# Fitting a nanobody to a phage J domain-containing protein

The target is a J domain-containing protein from an uncultured Caudovirales phage, possibly just one domain of it.

Target sequence: MTPHELEDIYRAATALSRDRATDEVLRRMEQAYIEKWKMSHPDRGDDRDDAYRMVRAIGEFRNELTALAAEPTVTAFNRRLKRGP

The binder is a 122-residue nanobody, numbered sequentially along its chain.

Starting sequence: QVQLQESGGGLVQAGGSLRLSCAASGNSFDIILGGWYRQAPGKEREFVAGISGDGSTNYADSVKGRFTISRDNAKNTVYLQMNSLKPEDTAVYYCAVHVRLLGRGREYYFYWGQGTQVTVSS

Structure prediction before any mutation:
Amino acid sequence: MTPHELEDIYRAATALSRDRATDEVLRRMEQAYIEKWKMSHPDRGDDRDDAYRMVRAIGEFRNELTALAAEPTVTAFNRRLKRGP
Amino acid sequence: QVQLQESGGGLVQAGGSLRLSCAASGNSFDIILGGWYRQAPGKEREFVAGISGDGSTNYADSVKGRFTISRDNAKNTVYLQMNSLKPEDTAVYYCAVHVRLLGRGREYYFYWGQGTQVTVSS
């Protein structure tokens, strides 16, 4: 991947992390799986676990998007020095 | 970030009671989903009880009517009251939480506790 392609990815990640429509979609998905978890039958542990894992996955997506947006090429050099070896 | 401290496990006779605690500490946060799982020797970890941010609860069928999950918002603590304990309830009990940090970034994390042993003798 070229440096120009990386910069385009970082710019897109920044735009998505600030995008209200993206945030609303993720919020709606999270809420839908919380509702599925609430309504799951006591005997359907698999369905409940699946909903729990989906809520986790949505949160991880948000965190990864934020982390990607924070990795611009220019500032990555300074962060490498602070992270140690 | 958020740290979990589990307590309240131990050895108890069948028919007895225990109360597990899971205290969450750290920056300002919301618990989106909280709960307890357990793992007996040679078995997969299984769901026991859960509580959502709005206080709605869900229980595994094997514990419904005997266990009660609750939370104390002032202490950021999730509790599991276990009554009428049976030998098959013997397991390591794990607290699990999905949290949303309140601040810039709105970071989302999932944490497991270290586990606490519950042993029910006949």
């Amino acid at each position: 991947m070229t440096p120009h392609e990386l910069e385009d990815i970082y710019r897109a990640a920044t735009a998505l992390s600030r995008d209200r429509a993206t945030d609303e979609v993720l919020r709606r998905m999270e809420q839908a799986y919380i509702e599925k978890w609430k309504m799951s039958h006591p005997d359907r542990g698999d369905d409940r676990d699946d909903a729990y894992r989906m809520v986790r996955a949505i949160g991880e997506f948000r965190n990864e998007l934020t982390a990607l947006a924070a990795e611009p090429t220019v500032t990555a050099f300074n962060r490498r020095l602070k992270r140690g070896p | 970030q958020v740290q979990l401290q589990e307590s309240g496990g131990g050895l108890v006779q069948a028919g007895g009671s225990l109360r597990l605690s899971c205290a969450a500490s750290g920056n300002s946060f919301d618990i989106i989903l909280g709960g307890w799982y357990r793992q007996a020797p040679g078995k997969e970890r299984e769901f026991v009880a859960g509580i959502s941010g709005d206080g709605s609860t869900n229980y595994a069928d094997s514990v419904k009517g005997r266990f009660t999950i609750s939370r104390d918002n002032a202490k950021n603590t999730v509790y599991l009251q276990m009554n009428s304990l049976k030998p098959e309830d013997t397991a390591v009990y794990y607290c699990a939480v999905h949290v949303r940090l309140l601040g810039r970034g709105r970071e989302y994390y999932f944490y497991w506790g270290q586990g606490t042993q519950v042993t029910v003798s006949s």

The site spans the target's helical residues between Glu30 and Thr66, plus a loop containing Ser40, Pro42 and Asp43. All structures and binding outcomes here are computed, not measured. Mutations are always in the binder, and each variant is built on and compared with the best design so far.

## The three CDR loops

The starting design has no reliable pose, so its contacts are unknown. Does D54L, in CDR2, strengthen binding?

Prediction: No, binding gets weaker. The pose stays uncertain, leaving no contacts to explain why.

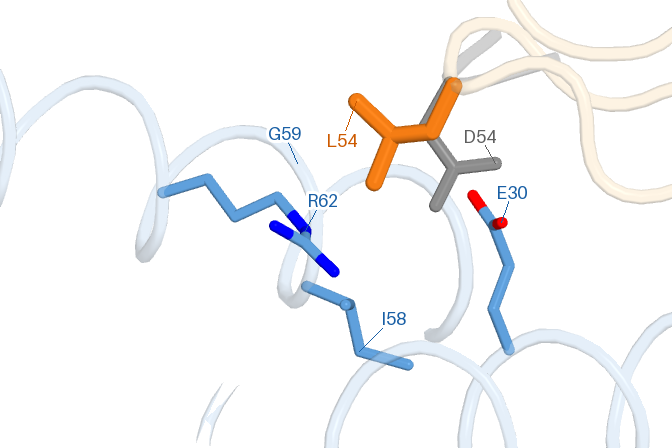
D54L near target Glu30, Ile58, Gly59 and Arg62, with the old binder laid onto the new pose (old side chain gray, new orange, target blue). Throughout, dashed lines are the polar contacts of just the one model drawn; a bond that most other predictions lack is treated as absent in the text.

Does H98F/Y108E/Y109Q, at three CDR3 positions with unknown contacts, give the target a stronger partner?

Prediction: No, a weaker one. The binder remains unsettled, and no single mutation can be blamed.

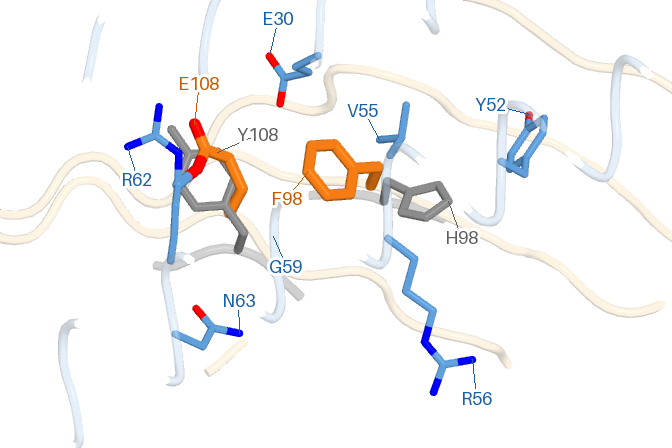
Y108E and H98F with target Glu30, Val55, Arg56 and Arg62.

Does L33V, shortening a CDR1 side chain whose contacts are unknown, leave binding unchanged?

Prediction: No, binding goes down. Again, there is no dependable structure to interpret.

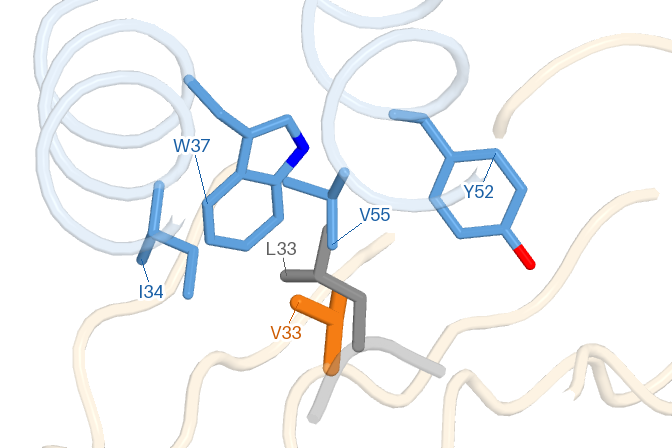
L33V with target Ile34, Trp37, Tyr52 and Val55.

Neither Ser56 in CDR2 nor Tyr108 in CDR3 has known partners. How does S56G/Y108R affect complex formation?

Prediction: It is favoured, and both mutations are kept. A pose emerges, with Gly56 grazing target Trp37 and Lys38. Arg108 forms a salt bridge with target Glu30, packs against Gly59 and the like-charged Arg62, and makes a backbone hydrogen bond to Asn63. These contacts may anchor CDR3, though either mutation could be responsible.

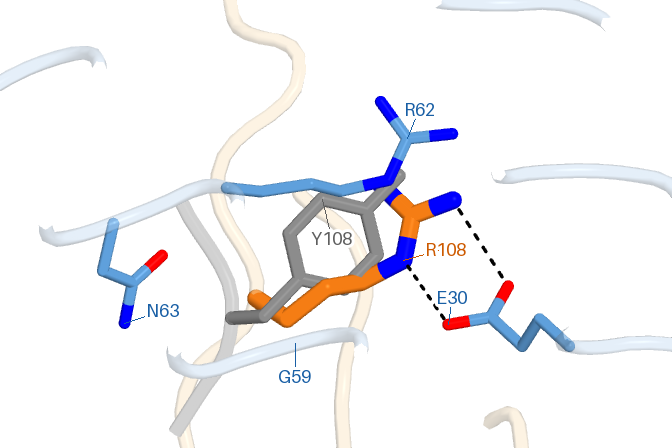
Y108R with target Glu30, Gly59, Arg62 and Asn63.

## Around target Val55 and Arg56

His98 in CDR3 rests against target Val55 and Arg56. Does H98Y strengthen binding?

Prediction: Yes, it does, and Tyr98 stays. It preserves that packing and adds hydrogen bonds to target Glu30 and the Val55 backbone, although binder Leu33 loses touch with Val55. The longer, hydroxyl-tipped ring probably reaches partners histidine cannot.

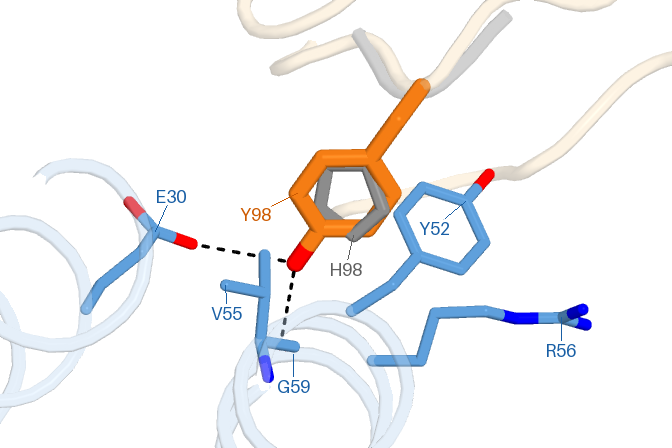
H98Y with target Glu30, Val55 and Arg56.

Asn58 in CDR2 hydrogen-bonds to target Ser40 and the backbones of Trp37 and Ser40, and packs against Trp37 and Arg48. Does N58M/Y98V, which also replaces the new tyrosine, make a stronger partner?

Prediction: No, a far weaker one, without a reliable pose. Neither new side chain can reproduce the old hydrogen bonds, a plausible cause.

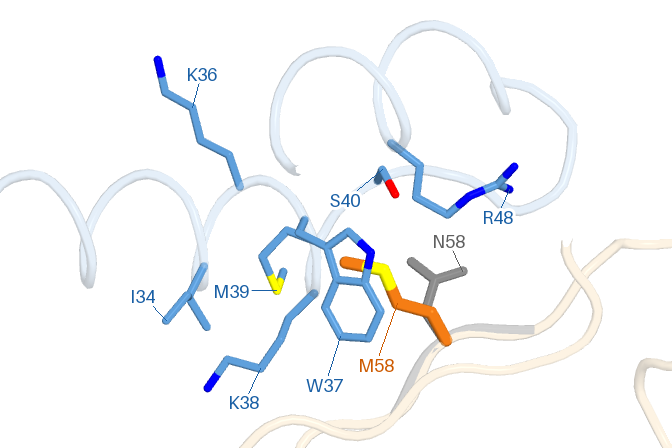
N58M laid onto the earlier pose, with target Trp37, Ser40 and Arg48.

Ser52 in CDR2 touches target Lys38, Tyr98 lies against Val55 and Arg56, and Tyr109 in CDR3 brushes Asn63. Does S52N/Y98G/Y109W leave binding unchanged?

Prediction: No, it falls sharply and the pose becomes uncertain. Removing the ring at 98 may leave a gap, but the other mutations could contribute.

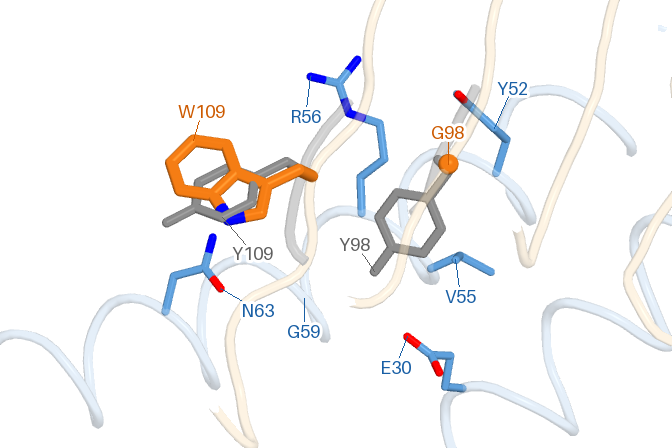
Y98G and Y109W laid onto the earlier pose, with target Val55, Arg56 and Asn63.

## Target Trp37, Tyr52 and their neighbours

Leu33 packs against target Trp37 and Tyr52, while Tyr59 in CDR2 skims Pro42. What does L33T/Y59L do to complex formation?

Prediction: It is strongly disfavoured, with no settled pose. Short, polar threonine probably covers the aromatic rings poorly, although its effect is not isolated.

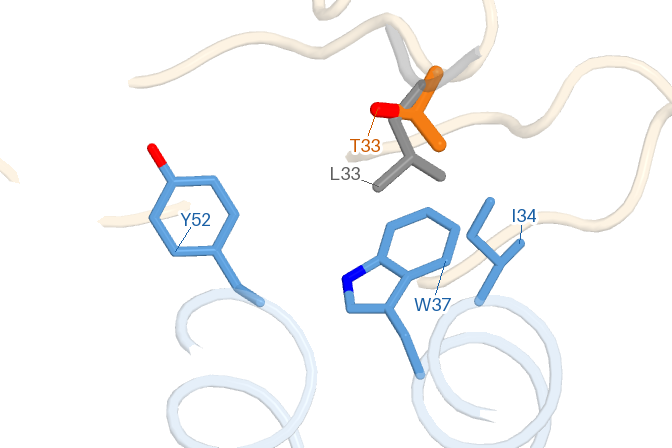
L33T with target Ile34, Trp37 and Tyr52.

Phe110 in CDR3 lies against target Tyr52 and Arg56. Does F110E strengthen binding?

Prediction: Yes, greatly, and Glu110 is carried forward. It still packs against Arg56, adding a salt bridge to it and a hydrogen bond to Tyr52. A carboxylate appears to suit both polar tips, outweighing the lost hydrogen bond between binder Tyr98 and target Glu30.

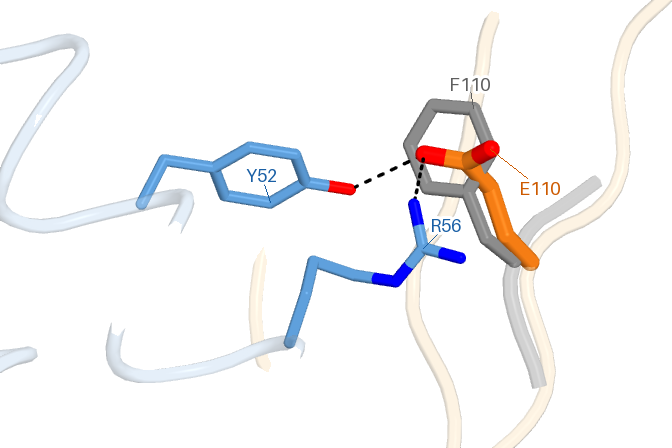
F110E with target Tyr52 and Arg56.

Gly50 in CDR2 only just reaches target Trp37. Does G50M give the target a stronger partner?

Prediction: No, a weaker one. Met50 packs against Trp37, but binder Ile32 loses target Ile34, binder Arg106 loses its hydrogen bond to the target's Ser17 backbone, and binder Arg104 approaches the like-charged target Arg18. The added bulk seems to shift the binder.

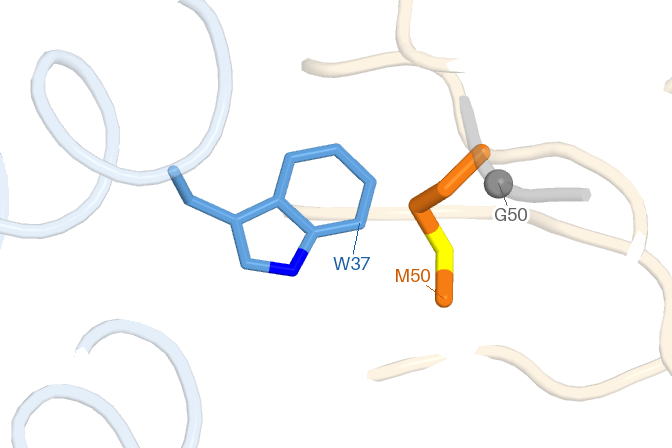
G50M with target Trp37.

Neighbouring Ile51 also makes only glancing contact with target Trp37. Does I51L leave binding unchanged?

Prediction: Yes, about the same, so Ile51 stays. Leucine is equally peripheral, and binder Leu33 regains target Val55. Similar size and chemistry probably make the swap neutral.

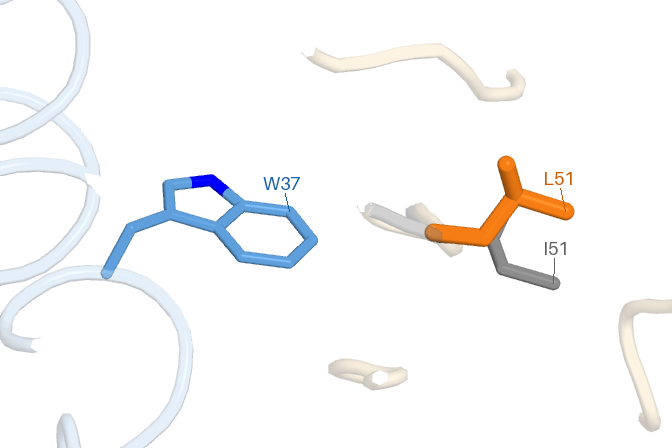
I51L with target Trp37.

Arg108 pairs with target Glu30, and Glu110 engages Tyr52 and Arg56. How does R108Y/E110F, restoring both starting residues, affect complex formation?

Prediction: It is strongly disfavoured, and no clear pose remains. Both salt bridges are removed. The earlier single mutation at 110 suggests that losing glutamate explains at least part of the drop.

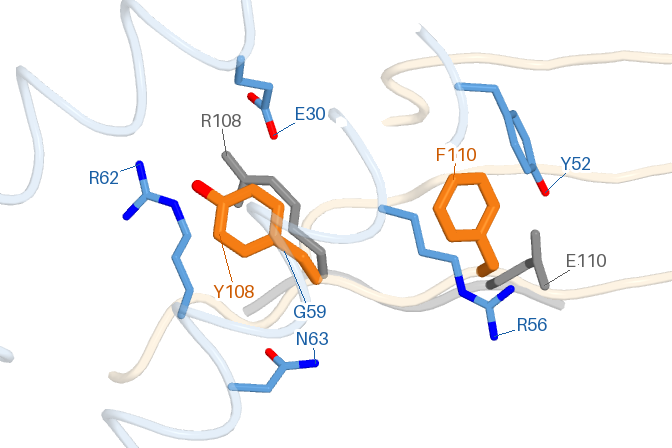
R108Y/E110F with target Glu30, Tyr52, Arg56 and Arg62.

## Beside target Ile34 and Lys38

Ser52 sits against target Lys38. Does S52M strengthen binding?

Prediction: No, binding gets much weaker, even though Met52 touches target Ile34 and Trp37 as well as Lys38. Space here is probably tight, so extra contact may mean crowding.

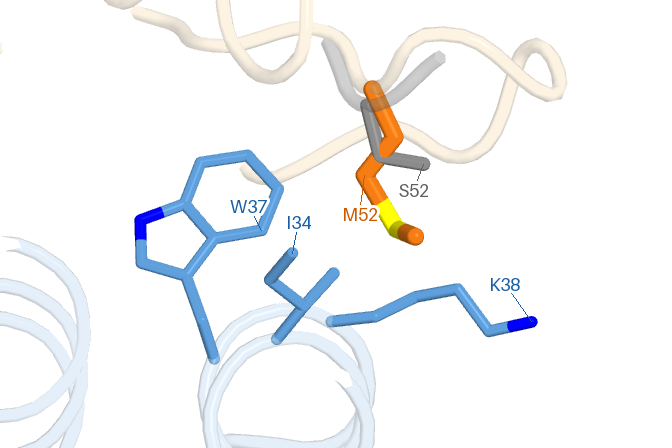
S52M with target Ile34, Trp37 and Lys38.

Ile32 in CDR1 packs against target Ile34, Gly50 grazes Trp37, and Ser52 meets Lys38. Does I32T/G50P/S52D make a stronger partner?

Prediction: No, a far weaker one that cannot be reliably placed. Reduced hydrophobic contact, a backbone constrained by proline and a larger residue at 52 are all possible causes.

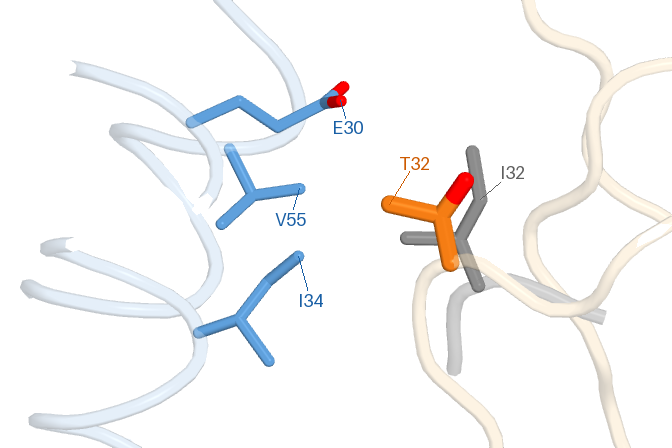
I32T with target Glu30, Ile34 and Val55.

## The charged contacts of CDR2 and CDR3

Leu102 in CDR3 has no consistent target contact, while Glu110 bonds to target Tyr52 and Arg56. Does L102R/E110D leave binding unchanged?

Prediction: No, it goes down. Arg102 finds no steady partner either, and binder Leu33 picks up target Val55. Asp110 keeps the Arg56 salt bridge but loses the Tyr52 hydrogen bond, suggesting it is too short, though Arg102 may also matter.

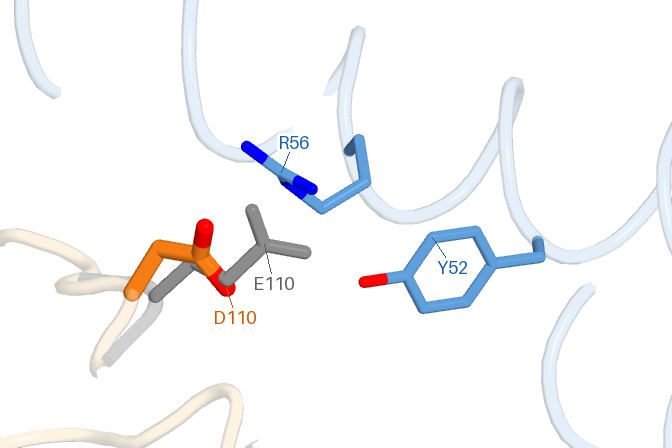
E110D with target Tyr52 and Arg56.

Asp54 forms a salt bridge with target Lys38, close to the like-charged Glu35. Arg106 in CDR3 pairs with target Asp23, packs against Arg18, hydrogen-bonds to the Ser17 backbone and lies near Arg62. What does D54Q/R106Y do to complex formation?

Prediction: It is disfavoured. Gln54 merely brushes target Gln31, Tyr106 hardly reaches Arg62, and binder Ser52 loses Lys38. Giving up two salt bridges apparently costs more than relieving the repulsions saves.

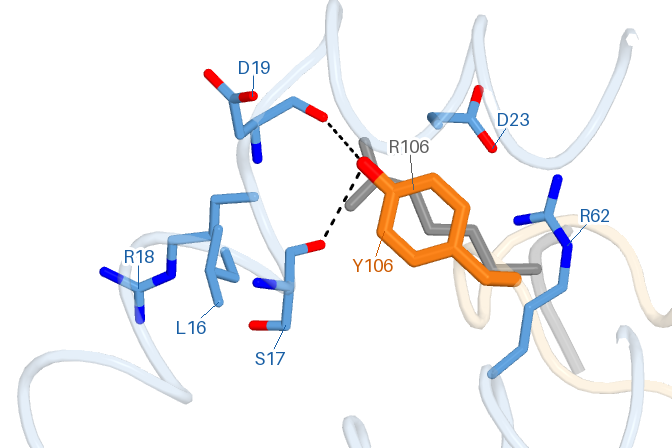
R106Y with target Ser17, Arg18, Asp23 and Arg62.

Ile51 skims target Trp37, while Arg108 contacts Glu30, Gly59, Arg62 and Asn63. Does I51V/R108L strengthen binding?

Prediction: No, it gets much weaker and the pose is unresolved. Leucine offers neither a charge nor a flat surface to lay along the helix, which may matter, but Val51 is not tested alone.

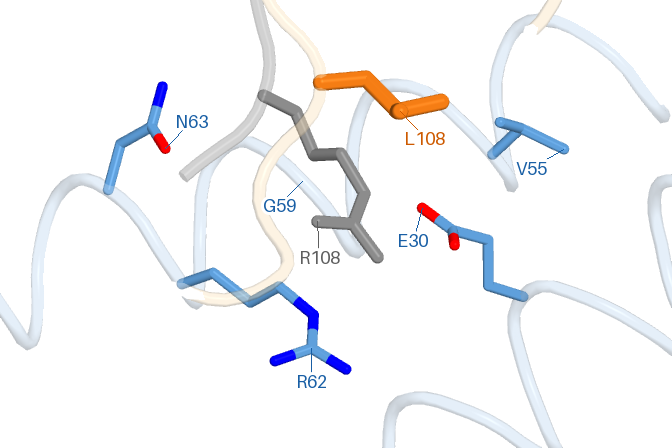
R108L laid onto the earlier pose, with target Glu30, Gly59, Arg62 and Asn63.

Ser52 touches target Lys38, Glu107 in CDR3 packs against Asn63 and Thr66, and Arg108 pairs with Glu30. Does S52A/E107M/R108Y make a stronger partner?

Prediction: Yes, a stronger one, and all three mutations are kept. Ala52 and Met107 retain their predecessors' packing. Tyr108 lies along target Gly59, Arg62 and Asn63, keeping the backbone hydrogen bond to Asn63. The Glu30 salt bridge goes, as do backbone-directed hydrogen bonds from binder Tyr98 and Arg106, and Arg106's packing on target Asp23. Less repulsion from Arg62 may compensate, but no single mutation can take the credit.

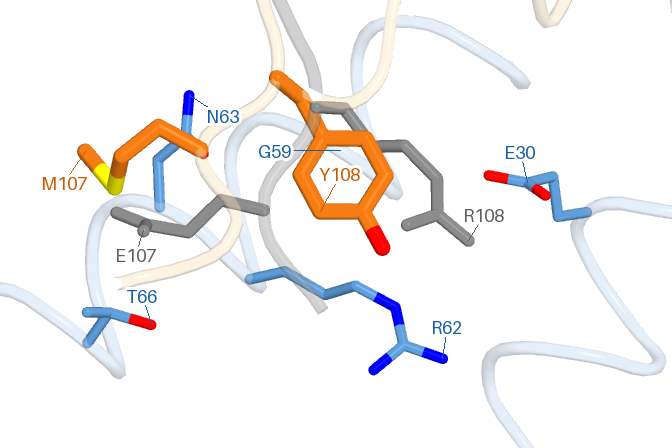
R108Y and E107M with target Glu30, Arg62, Asn63 and Thr66.

## The whole interface

This last variant is the best overall, with a confidently modelled interface and far better predicted binding than the start. It carries S52A/S56G/H98Y/E107M/F110E, with position 108 back at its original tyrosine.

Final sequence: QVQLQESGGGLVQAGGSLRLSCAASGNSFDIILGGWYRQAPGKEREFVAGIAGDGGTNYADSVKGRFTISRDNAKNTVYLQMNSLKPEDTAVYYCAVYVRLLGRGRMYYEYWGQGTQVTVSS

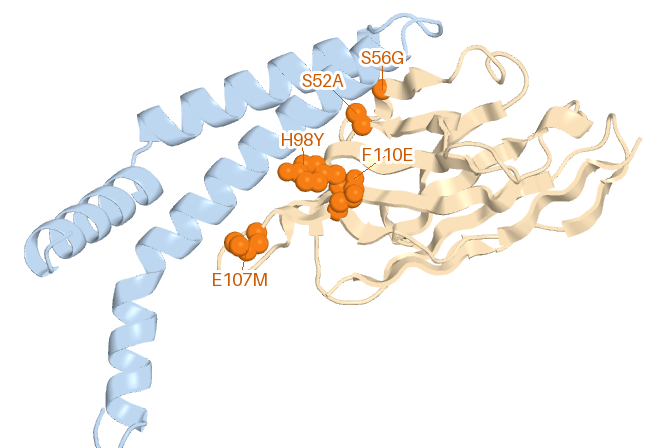
The final complex, with the target pale blue, the binder pale orange and side chains that differ from the start as orange spheres.

## What this target wants

In CDR3, the predictions favour glutamate at 110, long enough to engage both target Tyr52 and Arg56, and tyrosine at 98, packed against Tyr52, Val55 and Arg56. These two have the clearest support, since each improves the design as a single mutation. Met107 covers target Asn63 and Thr66, while position 108 accommodates arginine or tyrosine over Gly59, depending on the accompanying residues.

Elsewhere, the models favour keeping hydrophobic Ile32 against target Ile34, Leu33 against Trp37 and Tyr52, acidic Asp54 beside Lys38, and polar Asn58 bonded to Ser40 and the Trp37 backbone. The binder's framework contributes too: Phe47 meets target Trp37 and Arg48, while Asp61 and Lys64 rest on the loop around Pro42.

The predictions argue for small residues at binder positions 50 and 52, where methionine adds contact yet lowers expected binding. On evidence from combined mutations, they also discourage shrinking Leu33 or Tyr98, shortening Glu110, and placing leucine or glutamate at 108.